# An antibody against a helix and its neighboring loops on a YCII-related protein

An arginine sits midway along a helical stretch of the YCII-related domain-containing protein from Cladophialophora. In the starting model, both chains of an antibody Fv converged on it, the heavy chain (HC) with a tyrosine and the light chain (LC) with a glutamate. None of these antibodies was made or assayed, so every structure and binding effect here is a prediction.

Target: MASSISEYLVVIPDFANVPPEVRAEARPIHLREIQPLVDAKVVVMGGALLSRVPQPGEPPAVNGSVMMVQMESADAVRQRLESDVYHKKAIWDLDKAQIILIKCGFRTPL

Starting Fv: VH: EVQLVESGGGLVQPGGSLRLSCAASGFTFSKYRMHWVRQAPGKGLEWVASIFPGDGDTSYADSVKGRFTISADTSKNTAYLQMNSLRAEDTAVYYCARNEWFGDYYWYTQALAYWGQGTLVTVSS VL: DIQMTQSPSSLSASVGDRVTITCRASQSILNELAWYQQKPGKAPKLLIYSASFLQSGVPSRFSGSRSGTDFTLTISSLQPEDFATYYCQQGFDYPYTFGQGTKVEIK

Co-folded model of the target and the binder:
């Protein structure tokens, strides 16, 4: 019996005033933890939330994360988010996360 | 302006020891990961070690584990590489380097955006 | 350890040529790949980070791309100052590793 797999857009703001170095040092750990999910096509898009459109030459102003995830339920998605280093290091404000049921029409590669 | 200046290289016999220094300026030292990368004469680049001075977290290449120790002194804005039990294959130019992240929020990379000019270590009888 | 296999080891080209250098990772590294340029007697200079992002001050003739575990550095129109050795480097997991280098020589 196969579980029903659904598609979720996941939007996760950071806590206010996360020190930039805390996020920078956590990112390699986060990417390694995400890698098996990317390989299994559970995570099919990932990136940063930005607080504003960058001006020419300006670095992006990151204030959260975004992912597109294929899992059996929103609860399964939330459980995975809670195991992530970004949660453990108090970077992600999961109380404000949005887990939005979607149907992807198309994606193009980077 | 970000500056990294290596020093402490020289000629040393196999089995000997040497300590390299990387004096840093132009940034908040405790907030960026510092790296050592070496290049043997006529050869490619080899990552050696890194330290985050803010919490002292370190990582090492297998080729140097147990022989080299990376450290940082935040009061002097200086990273160090203590090299013990030196071998001929440790002969190289040693660079210190720093990663990059931007602003109050970051789009960061583990790429090494800033490099010193290097210091030569020669291990020879 | 993640092995980075870079090709070719060397190439000869003329000013104005399009040059392509490739680097293959032994496992997925997502977009955590950088390209460096090194001239004799000088420290490496970062060109591309995160597979495709151009470092500040690097000319727009340089570009990077990814297809799975294959990464490409392209110089769209080679200039005299581009004759150098190029290295890829994965920054996904320790130990960070470099490709063996590609020497780009004048034809």
């Amino acid at each position: 019996m196969a579980s029903s797999i659904s598609e979720y857009l996941v939007v996760i703001p950071d806590f206010a005033n996360v020190p930039p170095e805390v996020r920078a040092e956590a990112r390699p750990i986060h990417l390694r933890e995400i890698q098996p999910l990317v390989d299994a096509k559970v995570v099919v898009m990932g990136g940063a939330l930005l607080s504003r459109v960058p001006q020419p030459g300006e670095p992006p102003a990151v204030n959260g994360s975004v992912m597109m995830v294929q899992m059996e339920s929103a609860d399964a998605v939330r459980q995975r988010l809670e195991s992530d280093v970004y949660h453990k290091k108090a970077i992600w404000d999961l109380d404000k996360a949005q887990i939005i049921l979607i149907k992807c029409g198309f994606r193009t590669p980077l | 302006e970000v500056q990294l200046v290596e020093s402490g290289g020289g000629l040393v016999q196999p089995g000997g020891s040497l300590r390299l220094s990387c004096a840093a300026s132009g940034f908040t030292f405790s907030k960026y990961r510092m790296h050592w990368v070496r290049q043997a004469p006529g050869k490619g680049l080899e990552w050696v070690a890194s330290i985050f001075p803010g919490d002292g977290d370190t990582s090492y290449a297998d080729s140097v584990k147990g022989r080299f120790t990376i450290s940082a002194d935040t009061s002097k804005n200086t990273a160090y590489l203590q090299m013990n039990s030196l071998r001929a294959e440790d002969t190289a130019v040693y660079y210190c380097a720093r990663n990059e992240w931007f602003g109050d929020y970051y789009w960061y990379t583990q790429a090494l955006a800033y490099w010193g000019q290097g210091t030569l270590v020669t291990v020879s009888s | 350890d993640i092995q980075m296999t870079q090709s070719p080891s060397s190439l000869s080209a003329s000013v104005g040529d399009r040059v392509t250098i490739t680097c293959r990772a032994s496992q997925s590294i997502l977009n955590e790949l950088a390209w460096y340029q090194q001239k004799p007697g000088k420290a490496p200079k970062l060109l591309i980070y995160s597979a495709s992002f151009l470092q500040s001050g690097v000319p727009s003739r340089f570009s990077g791309s990814r297809s799975g575990t294959d990464f490409t550095l392209t110089i769209s129109s080679l200039q005299p100052e581009d004759f150098a050795t190029y290295y890829c480097q994965q920054g996904f997991d320790y130990p960070y590793t470099f490709g063996q280098g590609t020497k780009v020589e004048i034809k």

Numbering runs sequentially along each chain. Antibody residues carry HC or LC, and all others belong to the target. The arginine is R27, and the site takes in the helical surface from P20 to V38 and loops around V18 and P59 to V62. Each design was compared with the parent, the best design up to that point.

## The heavy-chain face

The first design combined HC F52Y in CDR-H2 with HC Y106G and HC W107Y in CDR-H3, and it ranked lower. In the parent, HC F52 lay against E21 and E25, HC Y106 against R23, and HC W107 against P60 and V62. The variant could not be placed reliably, and no single replacement could be blamed. The starting Fv remained the parent.

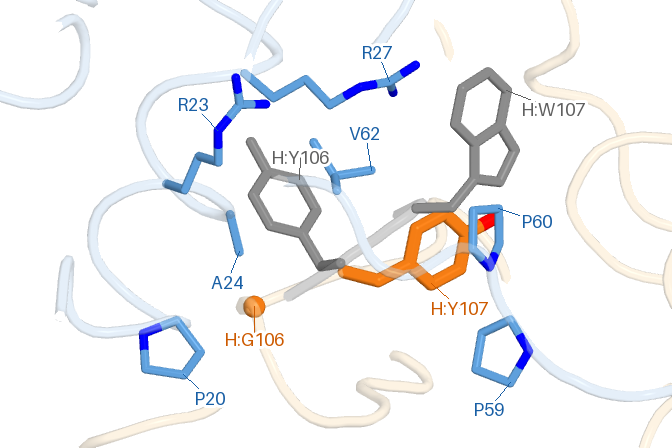
HC Y106G and HC W107Y near R23, P60 and V62, with old side chains in gray, new ones in orange and target residues in blue. Each close-up shows one of several predicted models, with close polar atoms joined by dashes; the description keeps to bonds found in a majority of the models.

HC E100Q, in CDR-H3, was predicted to weaken binding sharply and was dropped. The glutamate had no stable contact with the target, and the glutamine version gave no trustworthy complex. Contacts do not explain this, though the charge may help organize the antibody's own loop.

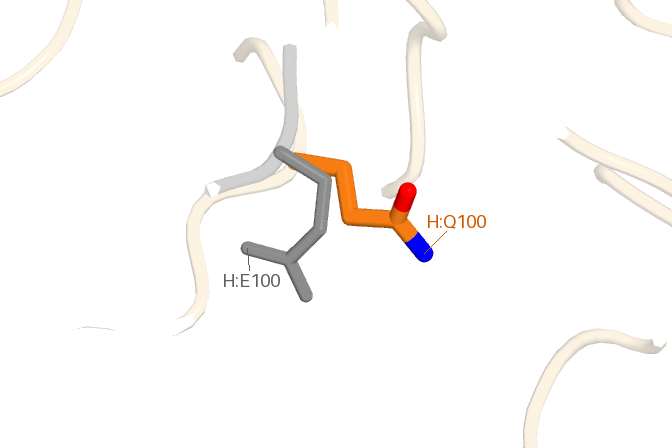
HC E100Q, with no target residue near enough to draw.

Together, HC F102G, HC Y105D and LC D93G left the ranking about level. HC F102 had touched P59, HC Y105 had touched A61, and LC D93, in CDR-L3, had formed a salt bridge with R32. None of the new residues kept a steady contact, but HC Q110 gained a hydrogen bond to the A24 backbone, which may have offset the losses. The parent was retained.

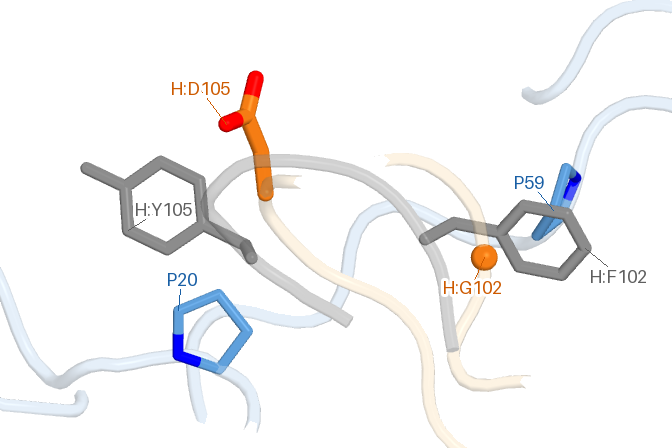
HC Y105D and HC F102G near P20 and P59, with the old binder overlaid on the new pose.

HC W101F was predicted to strengthen binding greatly, and this design became the parent. The CDR-H3 tryptophan had rested on P20, E21 and A24, while phenylalanine kept P20 and E21. HC Y106 gained contact with V18, although LC E32 drew away from L31 and LC F92 from Q35. The smaller ring may fit the start of the helix more comfortably, letting the rest of the loop settle.

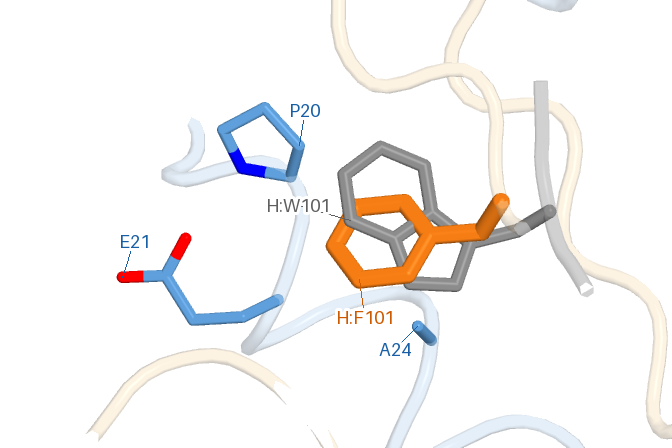
HC W101F beside P20, E21 and A24.

## The far end of the helix

LC S28R, in CDR-L1, ranked far lower and was discarded. The serine had no steady contact in this parent, and the arginine only grazed Q35, V38 and D39. The antibody shifted, gaining a salt bridge from HC D104 to R52 while HC Y105 lost its hold on E58 and P59. A long, charged side chain at this edge apparently disturbed packing well away from itself.

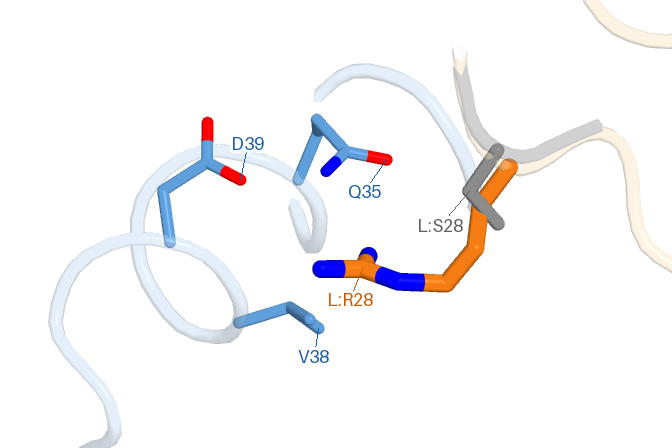
LC S28R near Q35, V38 and D39.

## CDR-H3 and the target's loops

The combination of HC Y106L, HC W107L and LC E32W was expected to hurt badly and was not kept. In the parent, HC Y106 hydrogen-bonded to the V18 backbone and lay against V18, P20, R23 and V62. HC W107 covered P59, P60 and V62, and LC E32, in CDR-L1, paired with R27. Leucine lacks their flat rings and tryptophan cannot form that salt bridge, but with no dependable pose the costs could not be separated.

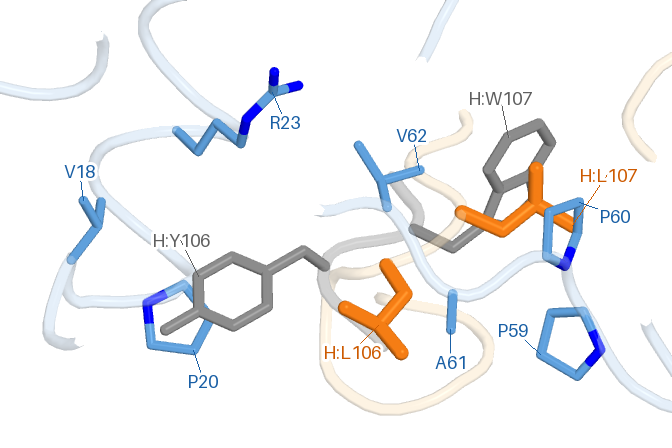
HC Y106L and HC W107L near V18, R23, P60 and V62, with the variant overlaid on the parent's pose.

On its own, HC W107Y ranked far below the parent. Tyrosine still reached P60 and V62 but no longer P59. Its neighbors also loosened, with HC Y105 leaving P60 and HC Y106 losing R23 and its hydrogen bond to V18. Prolines stack well on aromatic faces, and tryptophan's broader face probably spans this pair while bracing the loop. The tryptophan stayed.

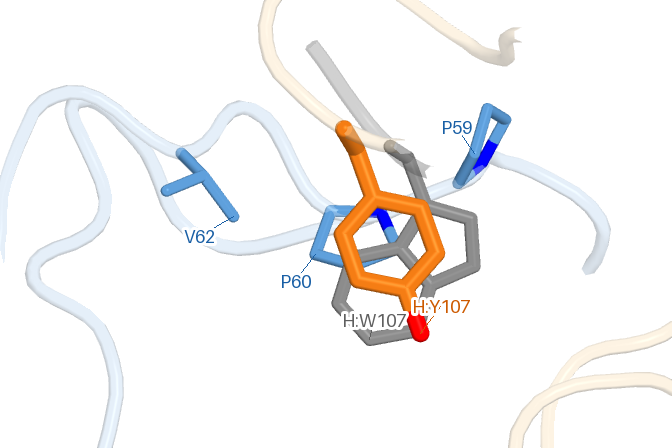
HC W107Y against P59, P60 and V62.

HC Y106G alone was predicted to weaken binding and was set aside. Glycine merely brushed P20 and R23, giving up the tyrosine's hydrogen bond and its packing on V18 and V62. HC Y105 also lost E58 and P60. Removing the ring likely left a gap between the target's loops and made CDR-H3 more flexible.

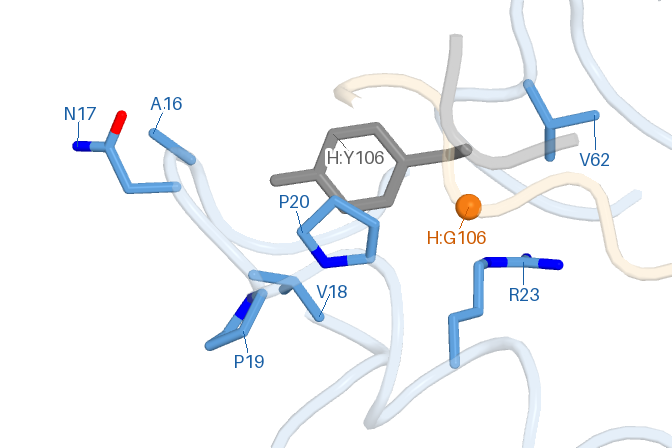
HC Y106G near V18, P20, R23 and V62.

HC Y105W ranked much lower, leaving the parent unchanged. The tyrosine had run along E58 to A61, hydrogen-bonding to E58 while its backbone paired with that of V62. No reliable pose emerged with tryptophan, whose bulk may be hard to accommodate so close to the target's main chain.

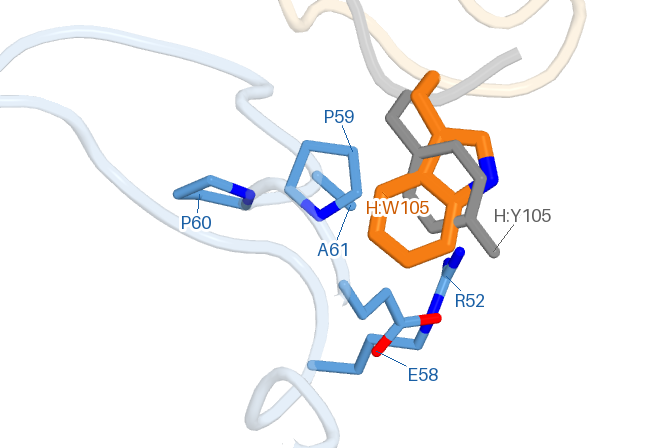
HC Y105W near R52, E58, P59, P60 and A61.

HC Y106W was also expected to hurt substantially and went no further. The model could not settle on a pose, so any new contacts were unknown. Tryptophan is wider than tyrosine and lacks the hydroxyl that could reach the V18 backbone. Together with the glycine result, this suggests a space that suits tyrosine's particular size and polar tip.

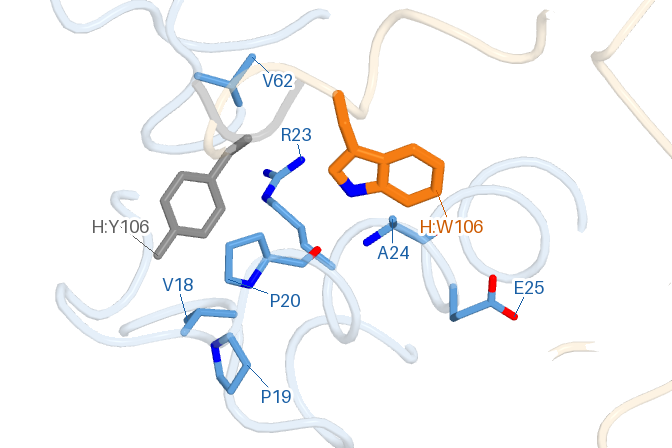
HC Y106W near V18, P20, R23 and V62, with the variant overlaid on the parent's pose.

## Around E25 and P59

HC R33K, in CDR-H1, was predicted to weaken binding severely, so arginine stayed. It had formed a salt bridge with E25, whereas the lysine design had no convincing placement. Charge alone was evidently not enough, perhaps because arginine reaches farther and can engage both oxygens of a carboxylate.

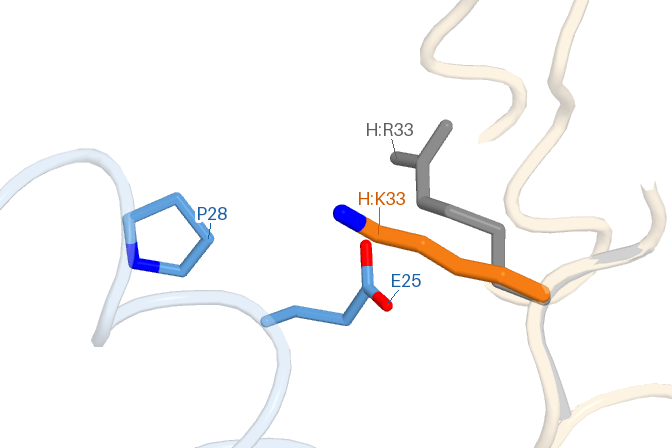
HC R33K near E25 and P28, with the variant overlaid on the parent's pose.

HC F102V ranked far lower and was not carried forward. Valine touched P59 as phenylalanine had, but the antibody moved: HC W107 gained R27, while HC F101 lost E21 and HC Y105 lost E58. Glycine had been tolerated here alongside other replacements in an earlier parent, so the ring may not be essential. Valine's branching next to the backbone might instead have altered the loop's shape.

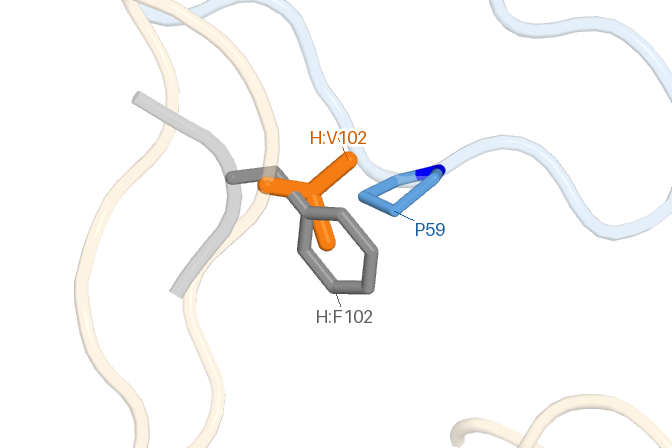
HC F102V beside P59.

## Both flanks of the site

A design with HC Y105S, HC A113G and LC L30F was predicted to strengthen binding and became the parent. Serine gave up the tyrosine's contacts with E58, P59 and P60 but kept A61 and the backbone hydrogen bond with V62. HC 113, in CDR-H3, made no steady contact as either residue.

In CDR-L1, LC L30 had touched only L31, whereas phenylalanine extended to Q35 and V38. HC Q110 also picked up P28, LC E32 regained L31, and LC F92 packed against R32. Fuller coverage of the helix is a plausible source of the gain, but no replacement was tested alone.

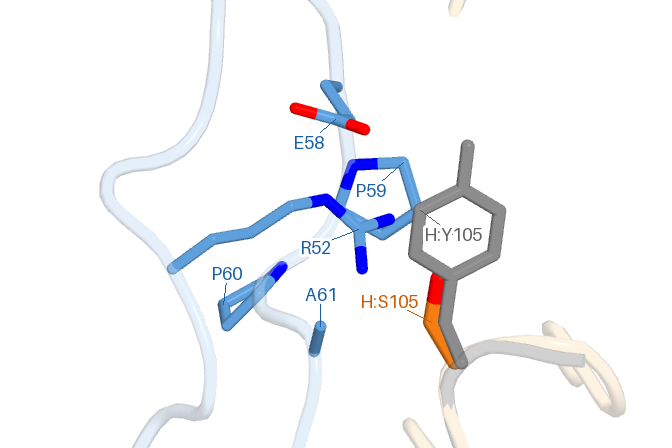
HC Y105S near R52, E58, P59, P60 and A61.

## The light chain along the helix

LC D93N made little difference to predicted binding, and aspartate was retained. Asparagine still lay against R32, exchanging the salt bridge for a hydrogen bond. In keeping with the earlier glycine-containing design, this suggests that the charge pair contributes little, perhaps because water competes for it.

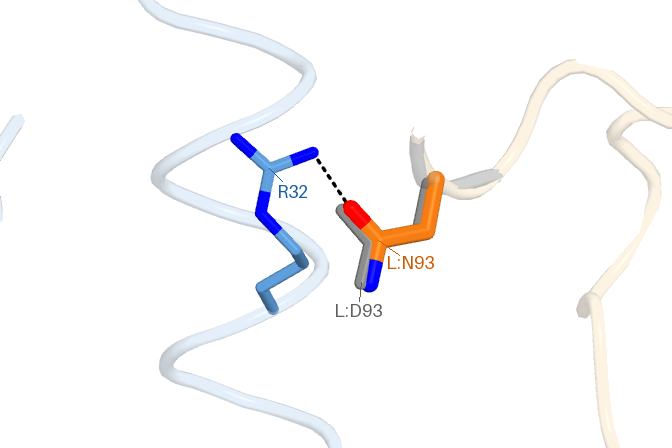
LC D93N beside R32.

LC F30R, LC F53M and LC F92Y together ranked far lower and were rejected. In the parent, LC F30 covered L31, Q35 and V38, and LC F53, in CDR-L2, touched P60. LC F92, in CDR-L3, lay on L31, R32 and Q35, with a backbone hydrogen bond to R32. The variant's pose was too uncertain to interpret. Arginine seems a poor match for a leucine and valine patch, though any of the replacements could have been responsible.

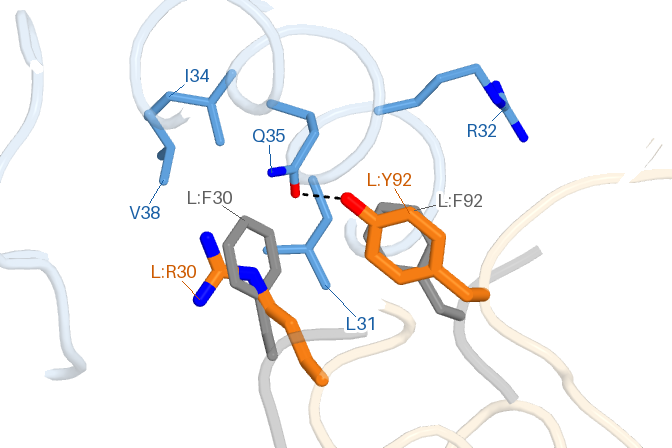
LC F30R and LC F92Y near L31, R32, Q35 and V38.

## What the target wants

The best design carried HC W101F, HC Y105S, HC A113G and LC L30F. It ranked far above the start, with moderate confidence in its predicted interface.

Final Fv: VH: EVQLVESGGGLVQPGGSLRLSCAASGFTFSKYRMHWVRQAPGKGLEWVASIFPGDGDTSYADSVKGRFTISADTSKNTAYLQMNSLRAEDTAVYYCARNEFFGDSYWYTQALGYWGQGTLVTVSS VL: DIQMTQSPSSLSASVGDRVTITCRASQSIFNELAWYQQKPGKAPKLLIYSASFLQSGVPSRFSGSRSGTDFTLTISSLQPEDFATYYCQQGFDYPYTFGQGTKVEIK

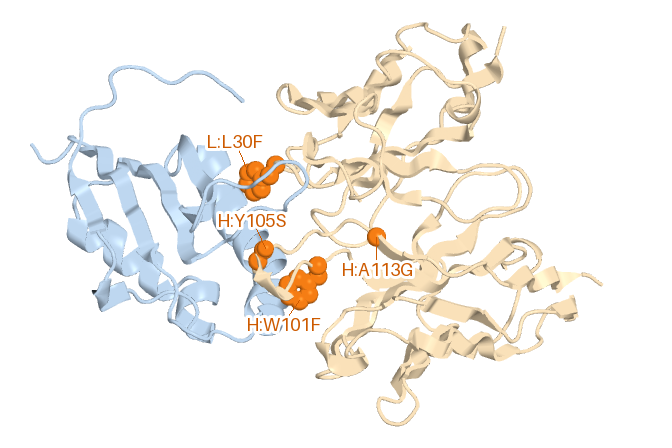
The whole final complex, with the target in pale blue, the antibody in pale orange and side chains that differ from the start as orange spheres.

The predictions favor aromatic side chains of closely matched size in CDR-H3: phenylalanine at HC 101 against P20 and E21, tyrosine at HC 106 against V18 and R23, and tryptophan at HC 107 across P59, P60 and V62. HC 105 can be small, since its backbone supplies the bond to V62. At the other end of the helix, the best design covered L31, Q35 and V38 with phenylalanine at LC 30, next to another at LC 92.

Among the charges, the models favor arginine at HC 33 facing E25 and glutamate at HC 100, while LC 93 can be neutral. R27 remained held by LC E32 and HC Y108, though neither was varied alone. The predictions argue against tryptophan at HC 105 or HC 106, smaller side chains at HC 106 or HC 107, valine at HC 102 and arginine at LC 28.